# Substitutions in a helical minibinder for a STAS/SEC14 domain-containing protein

The starting design is a 63-residue minibinder that lays two helices against a STAS/SEC14 domain-containing protein.

Target sequence: MLTIIPDLPDHIFGVRASGEVTKDDLQQVLLPGLEKQSEQYKEIYYLLVLETDVQNFTAGAWIQDLIAGIKHLTEWKKIAIVTDQQAVEKFTDIFSYISPGEAKGYKLSELPIAIGWLSHKA

Starting binder: EEEEEEEEELSEEEFEELLEEAEELITDTVESARRSGASSEEWLDAIADAKMKIIKKYLRKLQ

Predicted structure:
């Protein structure tokens, strides 16, 4: 399930992932939210809080995640991935090679730090 | 002229072809990781590698 994180600065779009994450979750929550940020700001500051194991993402969810990444590739300014899972740094390193934006991984206990970093516009 | 678009983005046909490749690669990656008993870390590595390949192909088509 993807749920929108409330009470973030207007330029930040944040979602929390819990339990099973499906294609429909991304199509109904993630993609529309990113589209709105793209339309309004032409730049995307994105917060992903992973409270579930990445194995709980369906293949359809990963495909939709990839579509979102590509669709807005030139618009990503900052991406914070908040999780206690170990391999998130590989995601952020790869992103930094491909896009002019920045991506950082944070532990769940560091969520306030991630939000602070996203709040500072690049 | 038939297909004139600004070259900062792929045509709909090119993007659809990229999505078909992404679907195959991601599905194969997920099934392979499940069958081999991959850990969550190995899953993230495999998915990250698959995303990298597709994104790199997207960027090459933009050039």
């Amino acid at each position: 399930m993807l749920t929108i994180i409330p009470d973030l600065p207007d330029h930040i779009f944040g979602v929390r992932a819990s339990g099973e994450v499906t294609k429909d979750d991304l199509q109904q929550v993630l993609l529309p939210g990113l589209e709105k940020q793209s339309e309004q700001y032409k730049e995307i500051y994105y917060l992903l809080v992973l409270e579930t194991d990445v194995q709980n993402f369906t293949a359809g969810a990963w495909i939709q995640d990839l579509i979102a990444g590509i669709k807005h590739l030139t618009e990503w300014k900052k991406i914070a991935i908040v999780t206690d899972q170990q391999a998130v740094e590989k995601f952020t390193d790869i992103f930094s090679y491909i896009s002019p934006g920045e991506a950082k991984g944070y532990k769940l206990s560091e969520l306030p730090i991630a939000i602070g970093w996203l709040s500072h516009k690049a | 002229e038939e297909e004139e678009e600004e070259e900062e983005e792929l045509s709909e046909e090119e993007f659809e072809e990229l999505l078909e490749e992404a679907e195959e690669l991601i599905t194969d990656t997920v099934e392979s990781a499940r069958r081999s008993g991959a850990s969550s870390e190995e899953w993230l590595d495999a998915i990250a590698d698959a995303k990298m390949k597709i994104i790199k192909k997207y960027l090459r088509k933009l050039q």

Binder helix 1 rests L19, E23, I26 and V30 along target A59, W62, I63 and I67. Helix 2 covers a hydrophobic surface that includes target W62, L66, F91 and I98. Binder S40 hydrogen-bonds to target D53 and Q55, while binder D49 and K51 form salt bridges with target K90 and D65, respectively.

All structures here are modelled, and all binding effects are computed from them rather than measured. Each trial alters the parent sequence, meaning the best binder so far.

## Trial 1: L19→I/A48→R/K51→Q

What follows from isoleucine in helix 1, with arginine and glutamine in helix 2?

Prediction: Computed binding goes up, and this becomes the parent sequence. Q51 trades lysine's salt bridge for hydrogen bonds to target D65 and the W62 backbone; a neutral amide may suit these largely hydrophobic surroundings. I19 still meets target I67, while R48 only grazes target I94. No substitution can be credited alone.

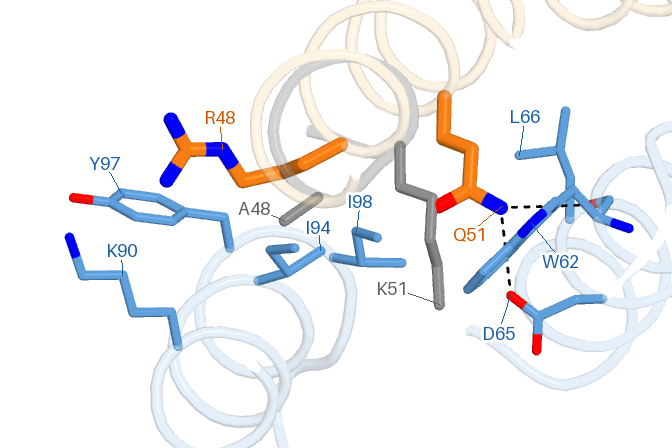
K51→Q and A48→R near target W62, D65 and I94, with old side chains gray, new ones orange and target residues blue. In every panel, a dashed line is a polar contact in that particular model; the text goes by what most predictions agree on, which may be fewer bonds.

## Trial 2: S40→H/I47→F

How does helix 2 fare with two new rings?

Prediction: The calculation strongly disfavors the pair. In the parent, S40 hydrogen-bonds to target D53 and Q55, and I47 lies against target W62. The variant cannot be placed reliably, so crowding is only a possible explanation.

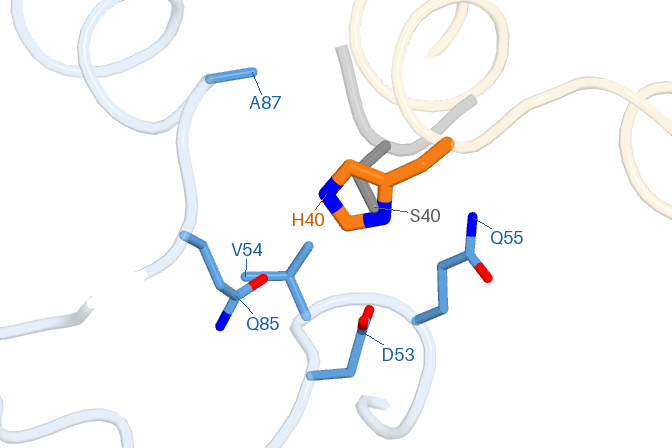
S40→H beside target D53, V54 and Q55.

## Trial 3: L18→M/A22→P

What do methionine and proline do within helix 1?

Prediction: The variant is far inferior by the score. Both positions lose their faint target contacts, and binder I26 leaves target W62, although binder F15 gains packing. Proline lacks a backbone hydrogen-bond donor and may distort the helix.

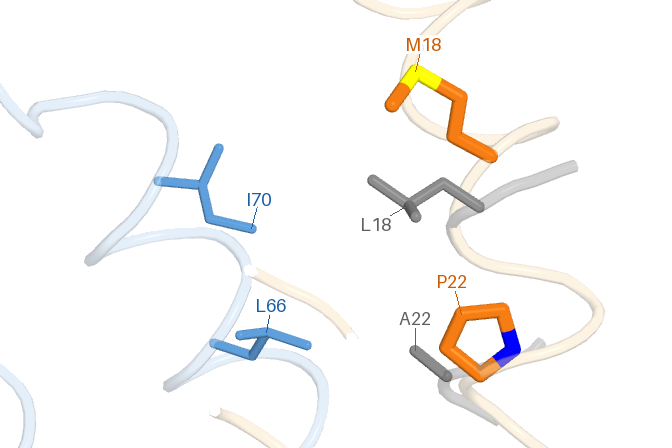
A22→P and L18→M near target L66 and I70.

## Trial 4: A22→F/Y58→F

What happens with a new phenylalanine on each helix?

Prediction: Predicted binding is reduced. F22 reaches target W62, I63 and L66, and F58 keeps tyrosine's contact with target I70. However, binder Q51 loses its hydrogen bond to the target W62 backbone, suggesting that added bulk disturbs neighboring contacts.

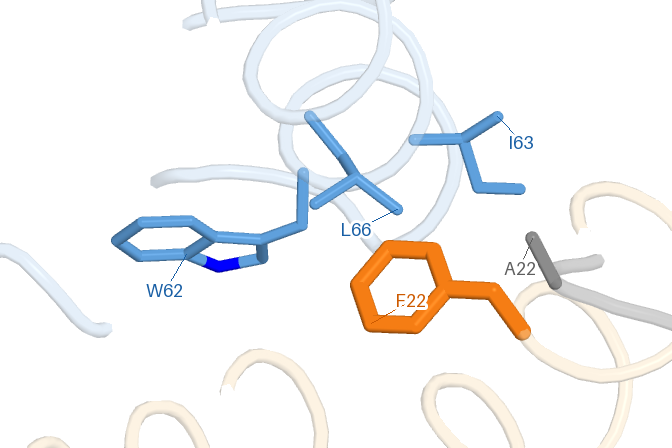
A22→F beside target W62, I63 and L66.

## Trial 5: A38→K/E41→F

Does it matter if the loop gains lysine and helix 2 gains phenylalanine?

Prediction: Computed binding is essentially unchanged, and the parent stays. Binder position 38 bonds to target Q55 through its backbone, which lysine preserves. F41 adds packing against target K90, while binder I55 loses target I70.

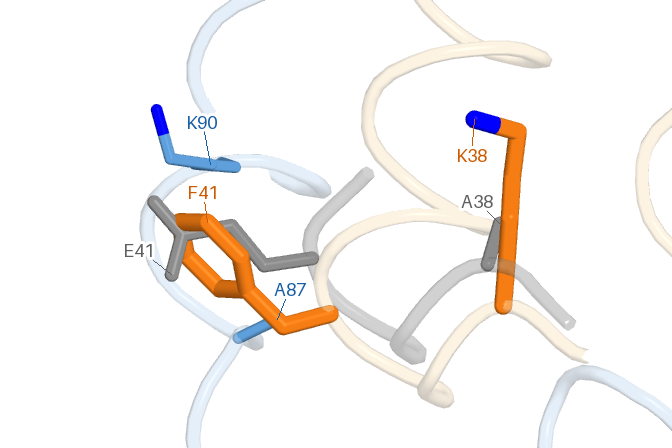
E41→F and A38→K, with target A87 and K90.

## Trial 6: F15→W/I19→M/E41→N

What comes of two hydrophobic exchanges and an asparagine?

Prediction: The score is about level, so the parent is retained. W15 sits more fully against target I70, M19 keeps target I67, and N41 shifts from target A87 to hydrogen-bond with the Q86 backbone. New contacts need not bring a net gain.

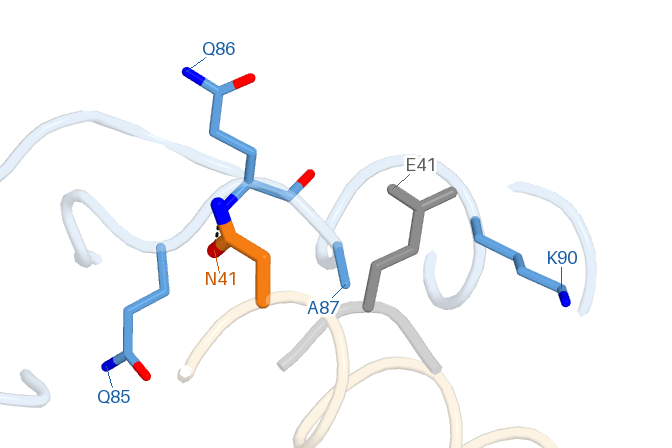
E41→N near target Q86 and A87.

## Trial 7: A22→L/R48→V

How do branched hydrophobic residues fare at these positions?

Prediction: This variant is predicted to bind much more weakly. L22 firms up contact with target I63 and L66, and V48 settles against target F91 and I94. These added contacts do not explain the loss.

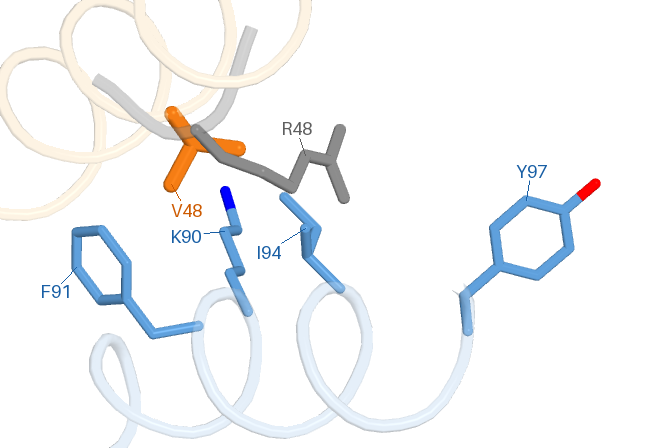
R48→V beside target F91 and I94.

## Trial 8: F15→I/I26→M/I55→V

What if three hydrophobic side chains change shape?

Prediction: Computed binding falls sharply. In the parent, I26 meets target A59, W62 and I63, I55 meets target L66, I70 and I98, and F15 is peripheral. No dependable arrangement emerges for the variant; a poorer fit at 26 or 55 is plausible but unproven.

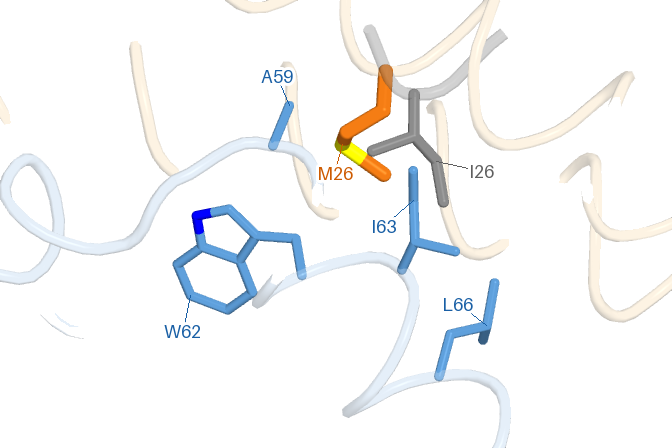
I26→M near target A59, W62 and I63.

## Trial 9: W43→S/R48→F/Y58→S

What results when two aromatics become serine and arginine becomes aromatic?

Prediction: The combination is disfavored by the calculation. S43 exchanges tryptophan's packing for a hydrogen bond to target Q55, and S58 scarcely reaches target I70. F48 contacts target F91, but binder L44 loses that partner. The lost packing may outweigh the gains.

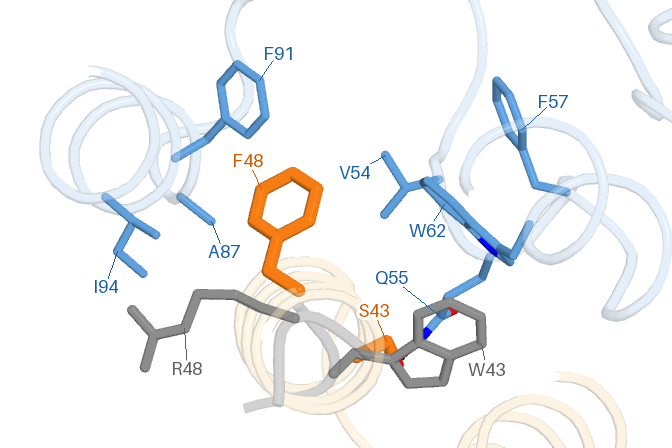
R48→F and W43→S, with target Q55, W62 and F91.

## Trial 10: L44→M/L59→I

What is the effect of conservatively replacing two leucines?

Prediction: Predicted binding is about the same, and neither substitution is kept. M44 retains leucine's partners and adds target W62, while I59 engages target L73 and I98. Both sites seem to tolerate hydrophobic residues of similar size.

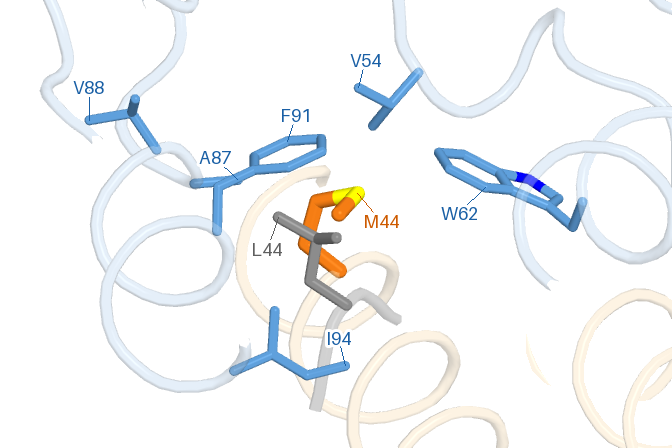
L44→M among target V54, W62, A87 and F91.

## Trial 11: E1→N/D45→R

How does the binder respond to replacing two acidic residues?

Prediction: The variant is predicted to bind more tightly and becomes the parent sequence. Neither old residue has a lasting target contact, nor does N1. R45 lies near target K90, where like charges should repel, so the contacts leave this gain unexplained.

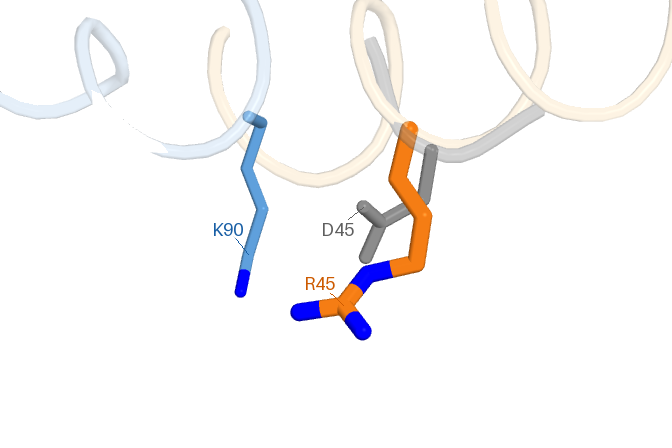
D45→R near target K90.

## Trial 12: L44→V/Q51→M

What happens when position 44 shrinks and position 51 turns nonpolar?

Prediction: Computed binding goes down. V44 no longer reaches target W62 or K90, and M51 cannot make glutamine's hydrogen bonds. Binder R48, which pairs with target D65 in the current parent, switches to target D93. Losing the polar network around D65 may contribute.

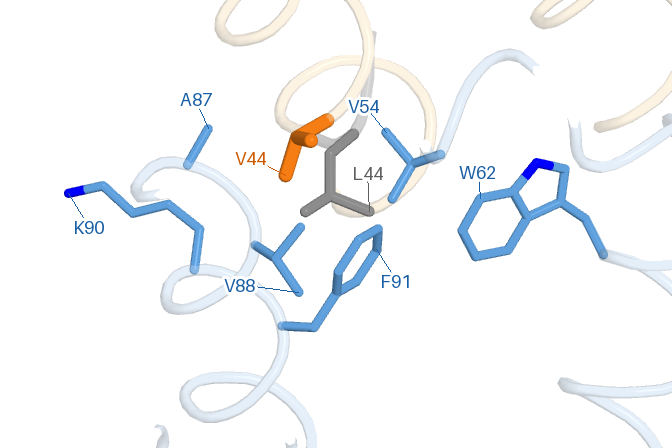
L44→V among target W62, A87 and F91.

## Trial 13: F15→P/I47→Y

What do proline in helix 1 and tyrosine in helix 2 produce?

Prediction: The pair is heavily disfavored by the calculation. The parent's F15 brushes target I70 and its I47 rests on target W62, but the variant's placement is uncertain. Helix distortion or crowding at 47 could be responsible.

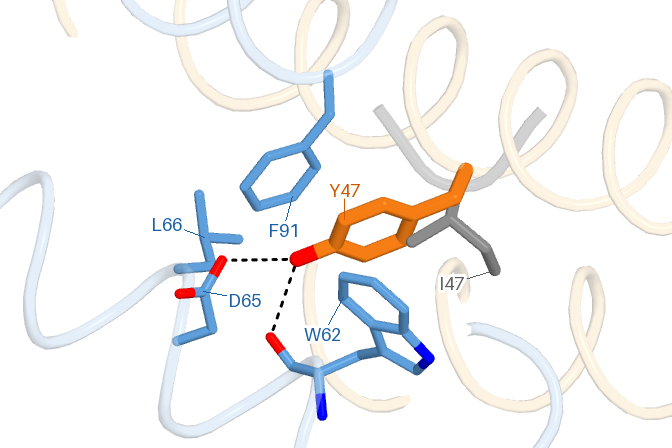
I47→Y near target W62, D65, L66 and F91.

## Trial 14: S40→Y/R45→E

How does a ring at 40 combine with charge reversal at 45?

Prediction: Predicted binding is greatly reduced. Y40 gains packing and a hydrogen bond to target Q85, but gives up serine's bonds to target D53 and Q55. E45 hardly engages target K90, and binder R48 loses target D65. Together with trial 2, this suggests that 40 suits a small polar residue.

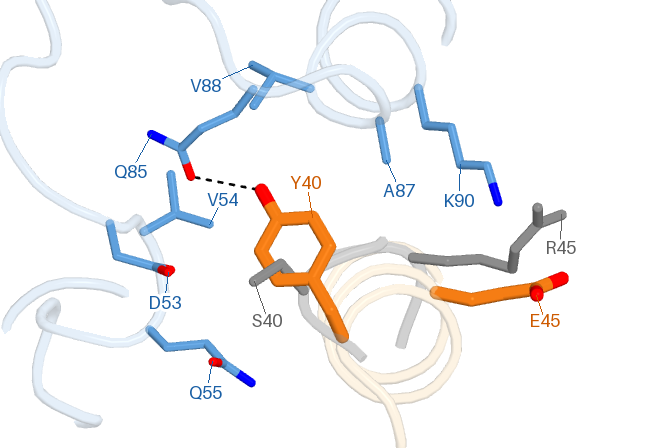
S40→Y and R45→E, with target D53, Q55, Q85 and K90.

## Trial 15: A38→I/I54→N

What if the loop gains an isoleucine and helix 2 loses one?

Prediction: By the score, the result is markedly inferior. I38 loses the backbone hydrogen bond to target Q55. N54 still contacts target L66, but a polar amide probably suits that hydrophobic neighbor less well.

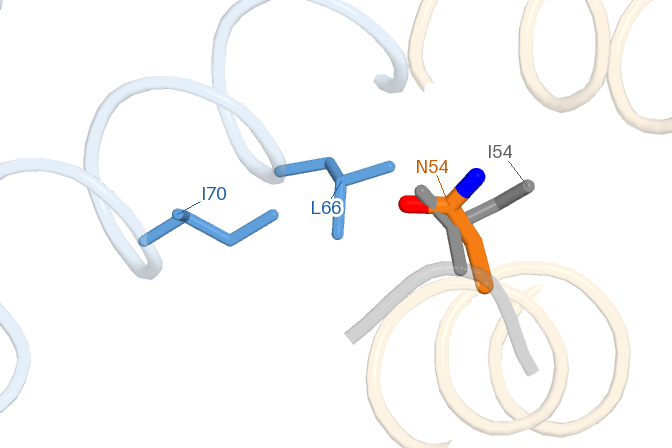
I54→N beside target L66 and I70.

## Trial 16: I47→V/R48→S

What follows from shortening two adjacent side chains?

Prediction: Weaker binding is predicted. V47 maintains contact with target W62, whereas S48 meets target I94 and gives up arginine's salt bridge to target D65 and packing against F91. That loss seems the likelier cause.

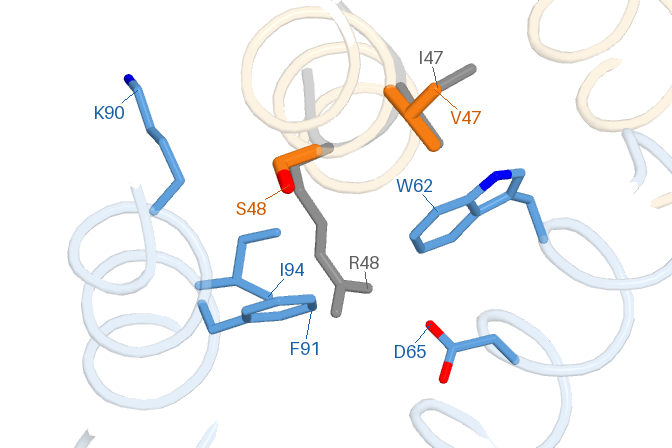
R48→S and I47→V near target W62, D65, F91 and I94.

## Trial 17: W43→E/I47→V

How does the same valine fare alongside glutamate at 43?

Prediction: The calculation favors this pair, giving a new parent sequence. E43 gives up tryptophan's contacts with target V54 and W62 but hydrogen-bonds to target Q55. V47 stays on target W62, and binder R34 gains a bond to the target F57 backbone. These polar contacts may help, though neither substitution is tested alone, and S43 also bonds to Q55 in the disfavored trial 9.

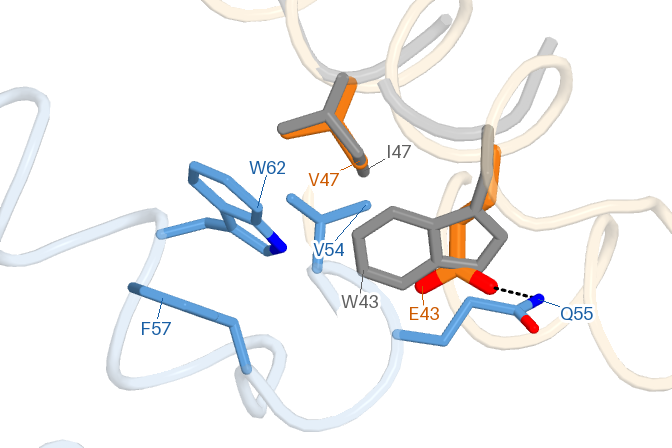
W43→E and I47→V near target Q55, F57 and W62.

## Trial 18: A38→V/V47→Y/L59→I

What happens with larger residues at 38 and 47 and isoleucine at 59?

Prediction: Computed binding drops steeply, and the parent stands. Its A38 bonds to target Q55 and its V47 touches target W62, but the variant yields no trustworthy complex. Y47 is the leading suspect, since every variant with an aromatic there behaves this way.

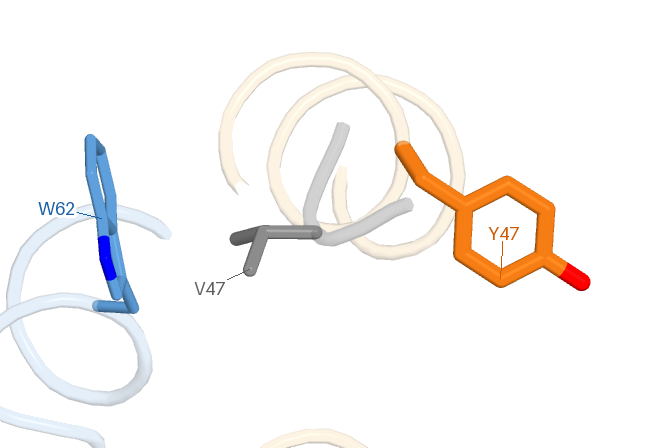
V47→Y beside target W62, with the variant laid onto the earlier design's pose.

## The resulting design

The best design comes from trial 17 and carries E1→N/L19→I/W43→E/D45→R/I47→V/A48→R/K51→Q. It is far superior to the start by the score, and its interface is modelled with confidence.

Final binder: NEEEEEEEELSEEEFEELIEEAEELITDTVESARRSGASSEEELRAVRDAQMKIIKKYLRKLQ

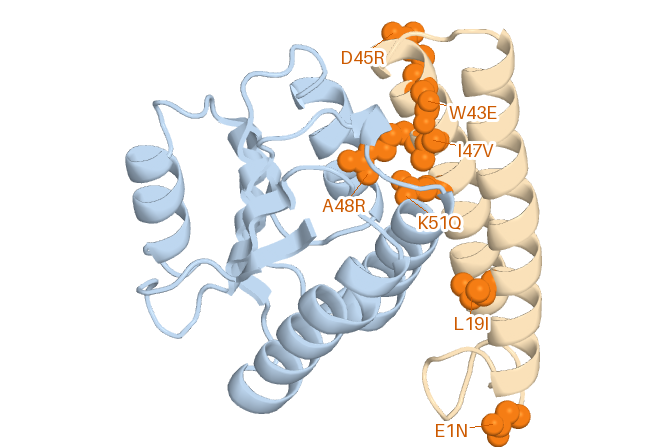
The whole final complex, with the target pale blue, the binder pale orange and side chains that differ from the start as orange spheres.

## What this target wants from a binder

The predictions favor a mostly aliphatic face over the target's hydrophobic helices. Binder I19, I26 and V30 cover target I67, I63 and A59. Binder L44 and a compact V47 meet target W62, while binder M52, I54, I55 and Y58 cover target L66, I70, L73, I94 and I98.

They also favor two polar anchors. Target D65 takes a salt bridge from binder R48 and a hydrogen bond from binder Q51. Around target Q55, hydrogen bonds come from the binder's small S40, its E43 and R34, and the backbone of A38.

Variants with rings at binder 40 or 47, replacements for A22 or R48, a nonpolar 51 or a polar 54 are disfavored. Because substitutions always come in combination, each is an inferred risk rather than an isolated effect. Overall, the predictions favor preserving fit and polar anchors over simply adding contacts.